# Reading a nanobody interface with RaiA, residue by residue

The target is the ribosome-associated translation inhibitor RaiA from a Candidatus Woesearchaeota archaeon.

Target sequence: MEPIQITGIKDLDEMEIESVNRLANRYYSKIQREIKNITSLTVHIKSYEKQGREKKYSVHVKVIAPTRIFVSTKTSDWDLEKALHKSFRDVIREMQHSLHTDDQHKKGR

Starting nanobody, numbered sequentially along the chain: QVQLQESGGGLVQAGGSLRLSCAASGSDGEIIFMGWYRQAPGKQREFVAISRDDRASYAGSVKGRFTISRDNAKNTVYLQMNSLEPEDTAVYYCNVIDLSYSYWGQGTQVTVSA

Predicted complex (target, then binder):
């Protein structure tokens, strides 16, 4: 089964969910290169319309690995793909920082 | 835990037609989106068509030739593929999305000979 959990989709149309599927799968590949043995990836979308004109999207991403959990919970945008990119970039940056900090501690011990 | 059963693939000559089917079973909740993706050898999986309710969207490369449809009573999605070209050769995957997960079928091979 697909390891990617996607939630909050009730208010998404078919092209919005296509964007979520596509970007989540693309970033999953990047995340796997950063950390082996990812247990799960969860993408949660919250959307609401303002006065029938524009949608705003809040995107939460959670990556669970054997020893660590990485989350992005504060990203939003009026463009769904931008919100997705922001959330995934936040999580990847957090993962990369964690790995870099471990290397520095190992060397400076 | 949704199980997907795909059928209808095969070998066809260019200009021919095929109809793919995908039946979803074991859903504990409402199935929201049903669709089709495809993957040619050495390429990334690409979007073909997706349906929610009575609405549908298509990739530009198949618009006008392919038609997606659903039978909600049977939780089954269809892909009618007309005017097939050799470039349509790929493994076609059913995709079903409920409130919690995106599920994928095992795929069915479509081969279009010149």
């Amino acid at each position: 089964m697909e390891p990617i959990q996607i939630t909050g989709i009730k208010d998404l149309d078919e092209m919005e969910i296509e964007s979520v599927n596509r970007l989540a799968n693309r970033y999953y590949s990047k995340i796997q290169r950063e950390i082996k043995n990812i247990t799960s990836l969860t993408v949660h979308i919250k959307s609401y319309e303002k006065q029938g004109r524009e949608k705003k999207y809040s995107v939460h991403v959670k990556v669970i690995a054997p020893t660590r959990i990485f989350v992005s919970t504060k990203t939003s945008d009026w463009d769904l793909e931008k919100a997705l990119h922001k959330s995934f970039r936040d999580v990847i940056r957090e993962m990369q920082h964690s790995l870099h900090t471990d290397d520095q501690h190992k060397k400076g011990r | 835990q949704v199980q997907l059963q795909e059928s209808g693939g095969g070998l066809v000559q260019a200009g021919g037609s095929l109809r793919l089917s995908c039946a979803a079973s074991g859903s504990d909740g409402e199935i929201i989106f049903m669709g089709w993706y495809r993957q040619a050898p050495g390429k990334q999986r690409e979007f073909v068509a997706i349906s929610r309710d009575d609405r549908a969207s298509y990739a530009g490369s198949v618009k006008g030739r392919f038609t997606i449809s659903r039978d909600n009573a049977k939780n089954t999605v269809y892909l009618q593929m007309n005017s097939l070209e050799p470039e349509d050769t790929a493994v076609y995957y059913c995709n079903v999305i409920d409130l919690s997960y995106s599920y994928w079928g095992q795929g069915t091979q479509v081969t279009v000979s010149a």

Every structure and every verdict on binding here comes from computation, and none from experiment.

## Round 1: I97D

Binder I97, in CDR3, rests against target I9 and I17. Replacing it with aspartate is disfavored by the calculation, and the starting design remains the parent sequence.

The variant has no reliable docked position, so its contacts cannot be read. A likely cause is the cost of taking a charged group out of water and placing it beside hydrophobic side chains.

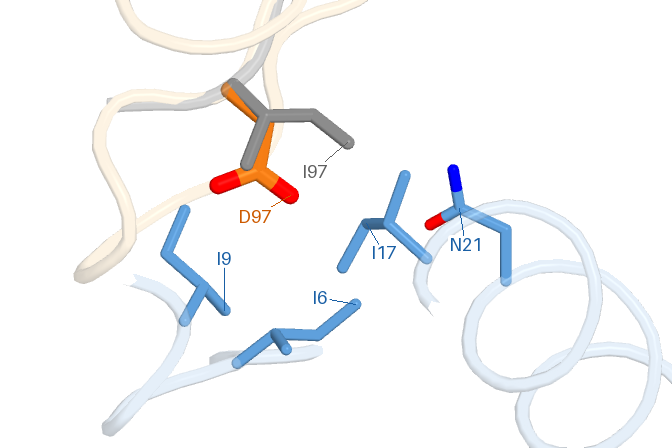
I97D laid onto the parent pose near target I6, I9, I17 and N21, with the old side chain gray, the new one orange and target residues blue. These views use one predicted model apiece and draw its polar contacts as dashes; the discussion ignores those that don't recur across predictions.

## Round 2: F33E

The ring of binder F33, in CDR1, lies against target I9, D13, E14 and I17. The calculation strongly disfavors glutamate here.

No convincing complex emerges. The replacement probably does double harm, removing a broad nonpolar surface from the isoleucines and bringing negative charge toward the target's acidic residues.

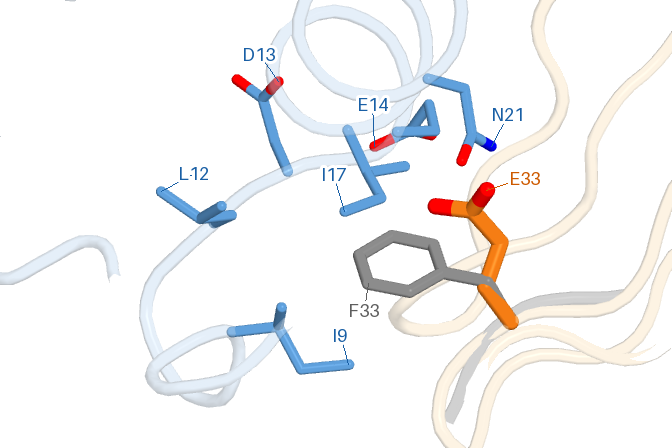
F33E laid onto the parent pose beside target I9, D13, E14 and I17.

## Round 3: L99D

Binder L99, in CDR3, touches target K10. Aspartate is favored by the calculation, and L99D enters the parent sequence.

D99 makes no lasting contact with the target. Elsewhere, binder R52 reaches target I17, while binder F33 loses target D13 and binder I97 loses target I17. Attraction to the nearby lysine is conceivable, but no salt bridge appears, and the contacts do not explain the gain.

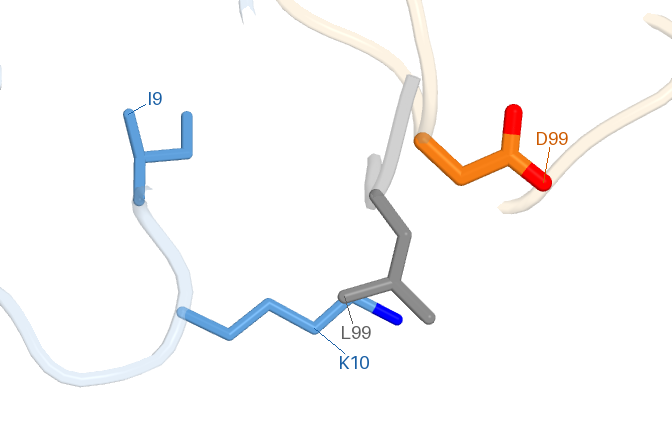
L99D with target I9 and K10.

## Round 4: S102R

Binder S102, in CDR3, forms a main-chain hydrogen bond with target I4, touches target I6 and hydrogen-bonds to target N21. Arginine is heavily disfavored, and the parent sequence stands.

The prediction settles on no dependable arrangement. A long, charged side chain may be hard to accommodate beside the target's isoleucines, and could disturb the backbone pairing.

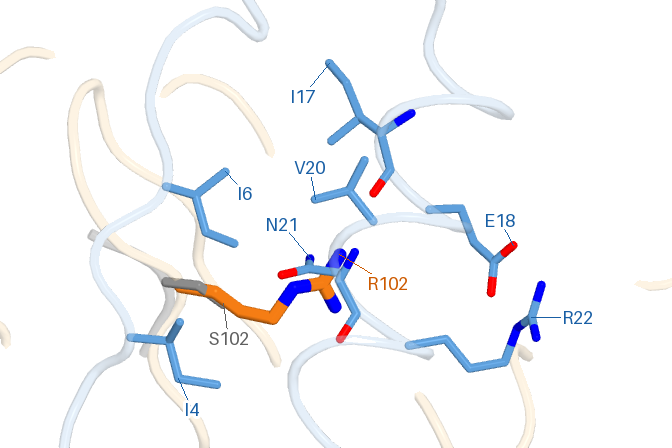
S102R laid onto the parent pose near target I4, I6, I17 and N21.

## Round 5: R55Y + Y103F

Binder R55, in CDR2, forms a salt bridge with target E14, and binder Y103, in CDR3, leans on target P3. The calculation disfavors the pair by a wide margin.

The binding geometry becomes uncertain. Losing the salt bridge is a plausible cause, since Y103F removes only a hydroxyl group, but neither replacement is tested alone and the blame cannot be assigned.

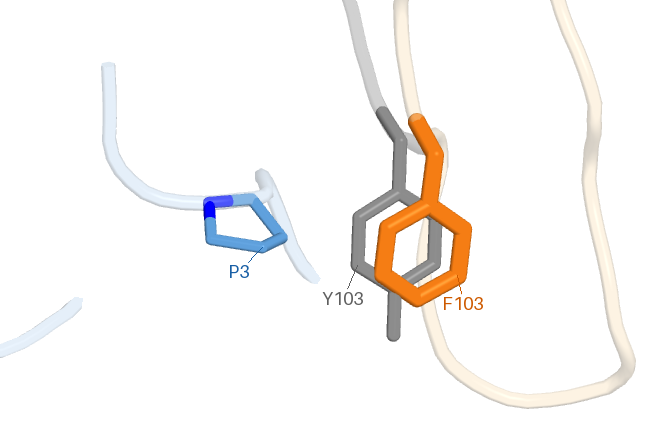
Y103F with target P3.

## Round 6: R52I

Binder R52, in CDR2, hydrogen-bonds to the backbone of target K10 and L12 and lies along target E14 and I17. Isoleucine here is strongly disfavored by the calculation.

The variant cannot be placed with confidence. Arginine can reach into a loop and donate hydrogen bonds to its carbonyl oxygens. Isoleucine has neither the length nor the side-chain donors, so an anchor is probably lost.

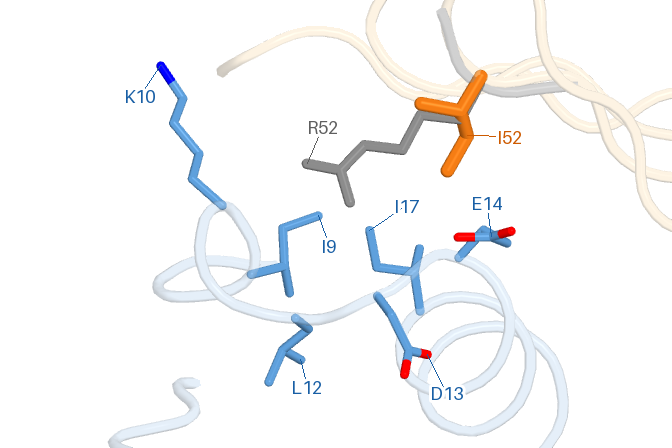
R52I laid onto the parent pose near target K10, L12, E14 and I17.

## Round 7: I97N + S102M

In the current parent sequence, binder I97 touches target I9 and N21. Binder S102 pairs with the backbone of target I4, contacts I6 and hydrogen-bonds to N21. The calculation favors the double replacement, and both changes are carried forward.

N97 stays against target I9 and adds a hydrogen bond to N21. M102 keeps the backbone pairing and lays its side chain against target I4, I6 and N21. Elsewhere, binder Y37 gains a hydrogen bond to the backbone of target E18, binder W104 gains one to target N25, and binder R55 adds close contact with target E14.

The two positions seem to trade roles: 97 takes over the hydrogen bond to target N21, while 102 supplies nonpolar surface. Methionine is long, like the arginine of round 4, but uncharged. The gain belongs to the pair, since neither change is made alone.

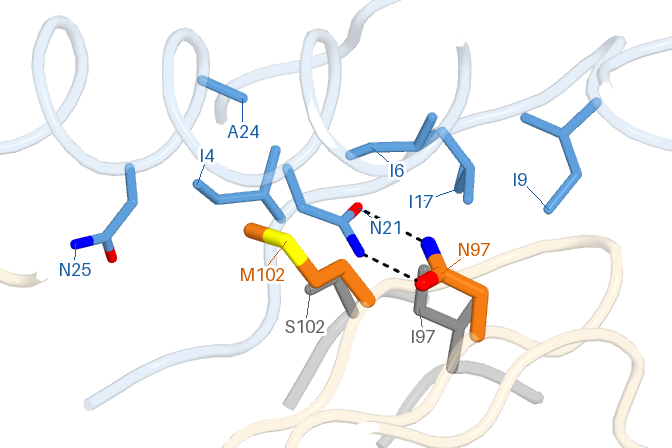
I97N + S102M with target I4, I6, I9 and N21.

## Round 8: N95Y + M102L

Binder N95, in CDR3, hydrogen-bonds to target N21, while binder M102 contacts target I4, I6 and N21. The calculation is about indifferent to this pair, so the parent sequence is retained.

Y95 only grazes target N21. L102 preserves the backbone bond to target I4 and the contacts with I6 and N21, but no longer nestles against I4. Binder Y101 now touches target I4, and binder W104 loses its bond to target N25. The hydrogen bond from position 95 appears dispensable in this setting, though opposing effects of the two replacements could be cancelling.

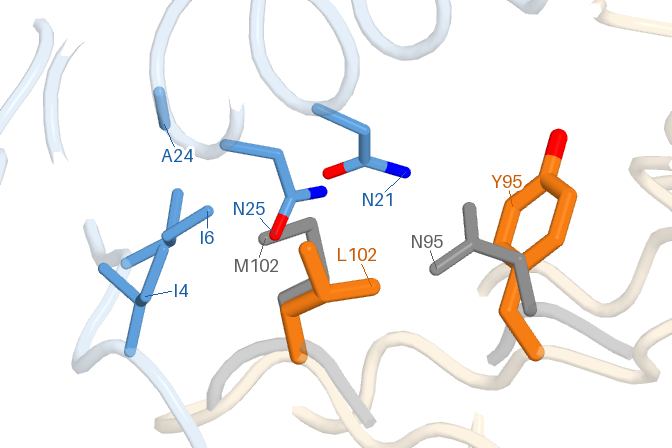
N95Y + M102L with target I4, I6, N21 and N25.

## Round 9: I50R

Binder I50, in CDR2, sits against target E14. Arginine proves strongly disfavored by the calculation.

No trustworthy pose is found. Although an arginine near a glutamate suggests a salt bridge, binder R52 and R55 already engage target E14. Another large cation may simply crowd the site.

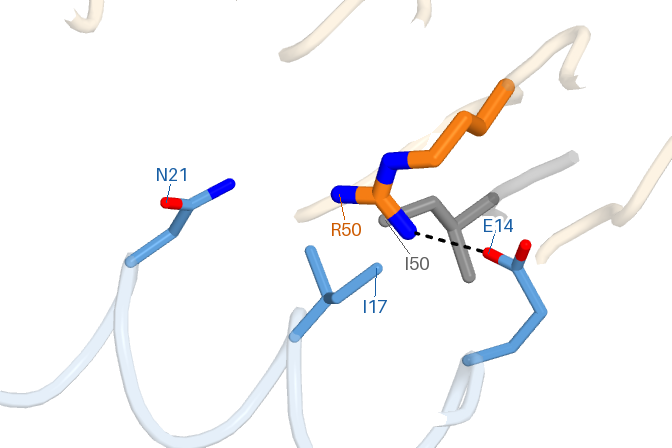
I50R with target E14, I17 and N21.

## Round 10: Y101R

Binder Y101, in CDR3, lies across target P3 and Q5. The calculation weighs heavily against arginine at this position.

The model leaves the nanobody's placement unresolved. Aromatic rings stack well on proline, and a flexible, charged chain probably cannot give the same support to the neighboring backbone pairing.

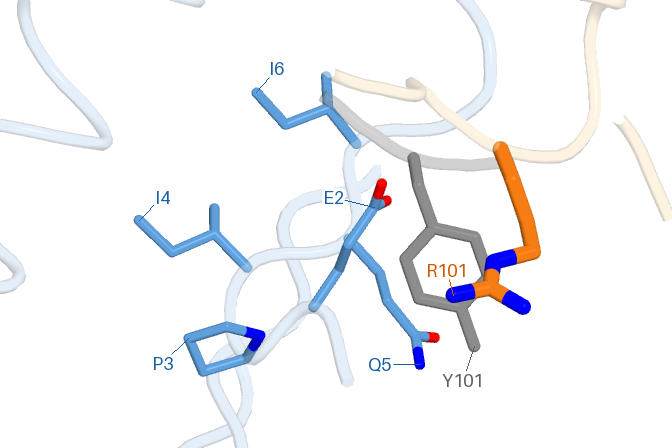
Y101R with target P3, I4 and Q5.

## Round 11: N97L

Binder N97 touches target I9 and hydrogen-bonds to target N21. Leucine is sharply disfavored, and asparagine stays.

L97 contacts target I6, I9 and I17, and binder Y37 comes against target N21, but the hydrogen bond from position 97 is gone. More hydrophobic contact is thus no guarantee of stronger predicted binding. Isoleucine served here earlier, when binder S102 could bond to target N21; with M102 in place, the polar group at 97 may matter more. Set beside round 1, this suggests that a neutral amide suits the site better than a carboxylate.

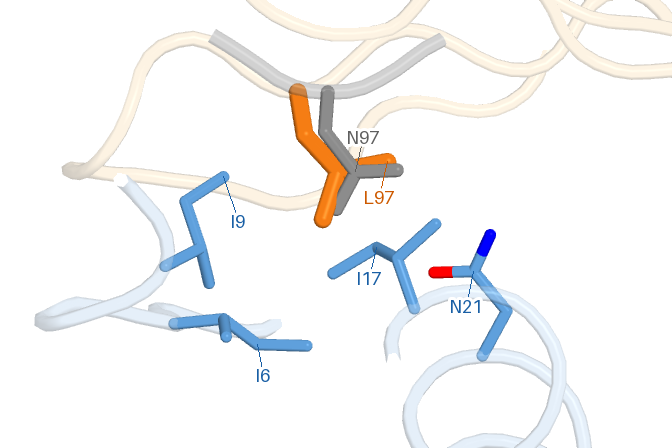
N97L with target I6, I9, I17 and N21.

## Round 12: I50V

Binder I50 still rests on target E14. Valine, shorter by one carbon, is favored by the calculation and joins the parent sequence.

V50 touches both target E14 and E18. Binder Y37 gains a further hydrogen bond to target E18, binder R52 gains one to the backbone of target I9, and binder S57 meets target E14. Binder R55 loses some contact with E14 but keeps its salt bridge. The smaller side chain may let the target helix settle closer, which also fits the result for bulky arginine in round 9.

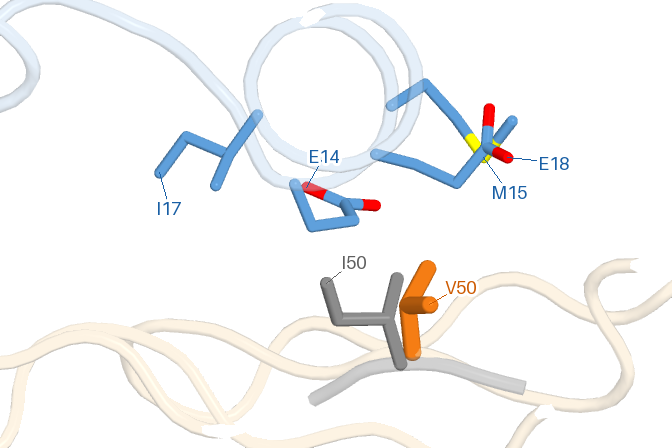
I50V with target E14, M15, I17 and E18.

## Round 13: N95D

Binder N95 hydrogen-bonds to target N21. Aspartate, nearly identical in shape, is strongly disfavored by the calculation.

D95 keeps that bond, yet the pose shifts. Binder F33 loses target E14 and E18, and binder Y37 loses a hydrogen bond to target E18. Because neutral tyrosine was tolerated in round 8, alongside M102L, charge is the likely problem: a carboxylate may be costly to bury and repelled by the acidic helix.

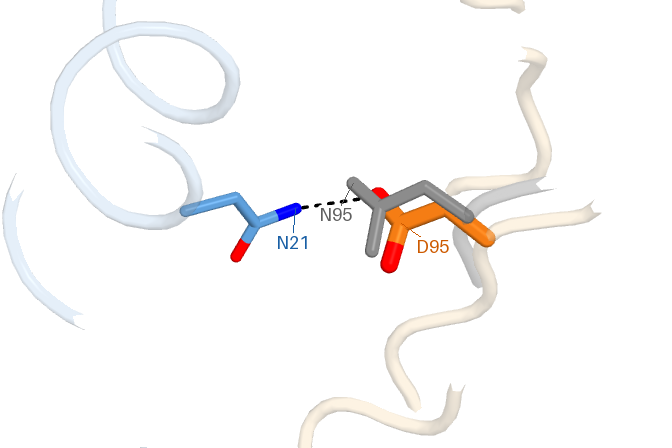
N95D with target N21.

## Round 14: D99L

Binder D99 now only brushes target I6, T7 and K10. Restoring leucine is neither favored nor disfavored to any clear degree, and D99 is kept.

L99 regains its contact with target K10. The advantage of aspartate in round 3 does not reappear, which suggests that it depended on the surrounding sequence and that this position now contributes little.

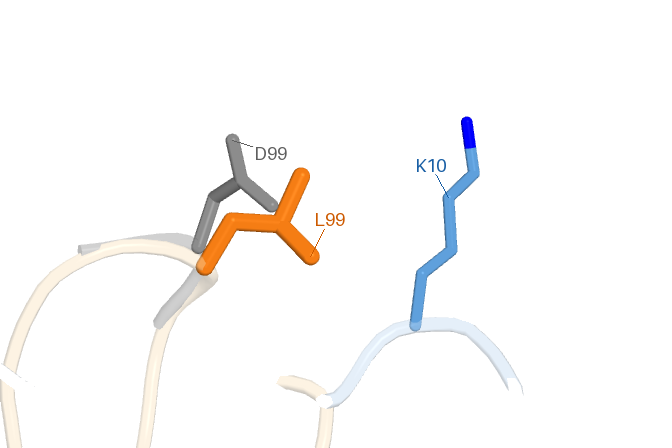
D99L with target K10.

## Round 15: S100N

Binder S100, in CDR3, forms a main-chain hydrogen bond with target I6. Asparagine leaves the calculated outcome essentially unchanged, so serine remains.

N100 makes the same bond. Since only backbone atoms take part, the side chain probably has little influence.

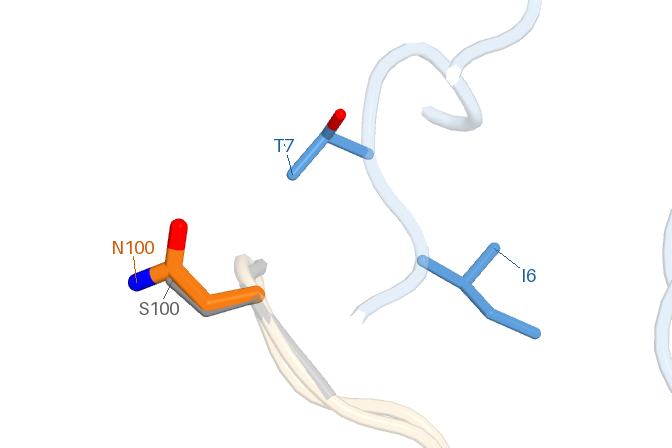
S100N with target I6 and T7.

## Round 16: S100R

Binder S100, with its backbone bond to target I6, is next replaced by arginine. The calculation has no real preference, and the parent sequence is unchanged.

The backbone bond survives, although binder Y37 loses a hydrogen bond to target E18. Tolerance of so large a residue suggests that this side chain points toward solvent, in contrast to positions 101 and 102.

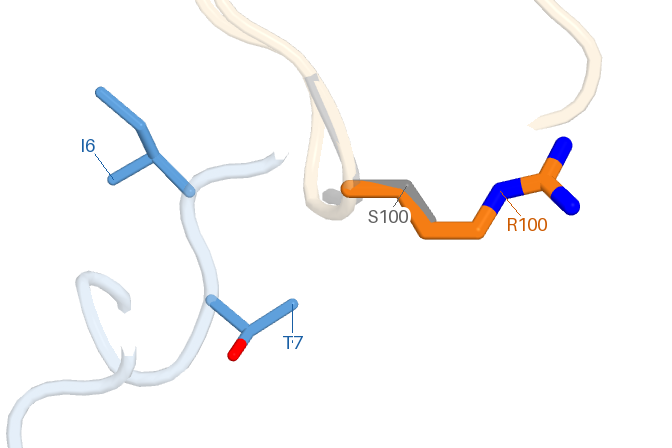
S100R with target I6 and T7.

## The resulting design

The best design carries I50V + I97N + L99D + S102M. The calculation strongly favors it over the starting nanobody and predicts its interface with confidence.

Final sequence: QVQLQESGGGLVQAGGSLRLSCAASGSDGEIIFMGWYRQAPGKQREFVAVSRDDRASYAGSVKGRFTISRDNAKNTVYLQMNSLEPEDTAVYYCNVNDDSYMYWGQGTQVTVSA

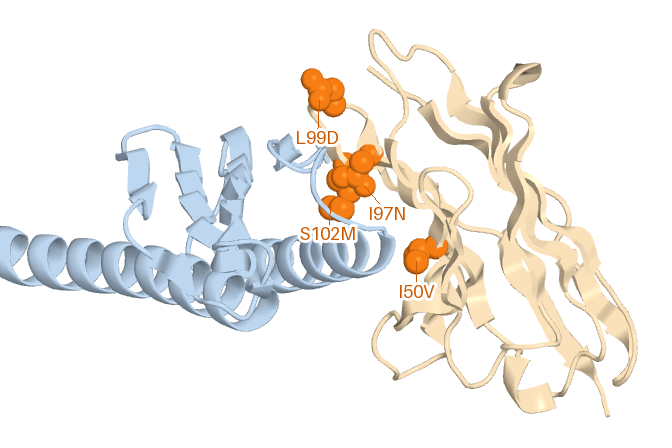
The whole final complex, with the target pale blue, the binder pale orange and side chains that differ from the start as orange spheres.

## What the predictions favor against RaiA

Along the target's first strand, the predictions favor backbone pairing from binder positions 100 and 102 to target I6 and I4. The side chain at 100 can vary, as can that at 99. Tyrosine at 101 covers target P3 and Q5, and an uncharged residue such as methionine suits 102.

At the target's loop and helix, they favor an aromatic F33 over target E14, I17 and E18, arginine at 52 to bond with the backbone of target I9, K10 and L12, and a small nonpolar valine at 50. The salt bridge from binder R55 to target E14 looks worth keeping, though it is never tested alone. Target N21 is well served by neutral amides at binder 95 and 97. Framework residues Y37, F47 and W104 complete the modelled contact with the helix, but are not varied.

The replacements to avoid are acids at binder 33, 95 and 97, arginine at 50, 101 and 102, and hydrophobic substitutes that give up hydrogen bonds, such as isoleucine at 52 or leucine at 97.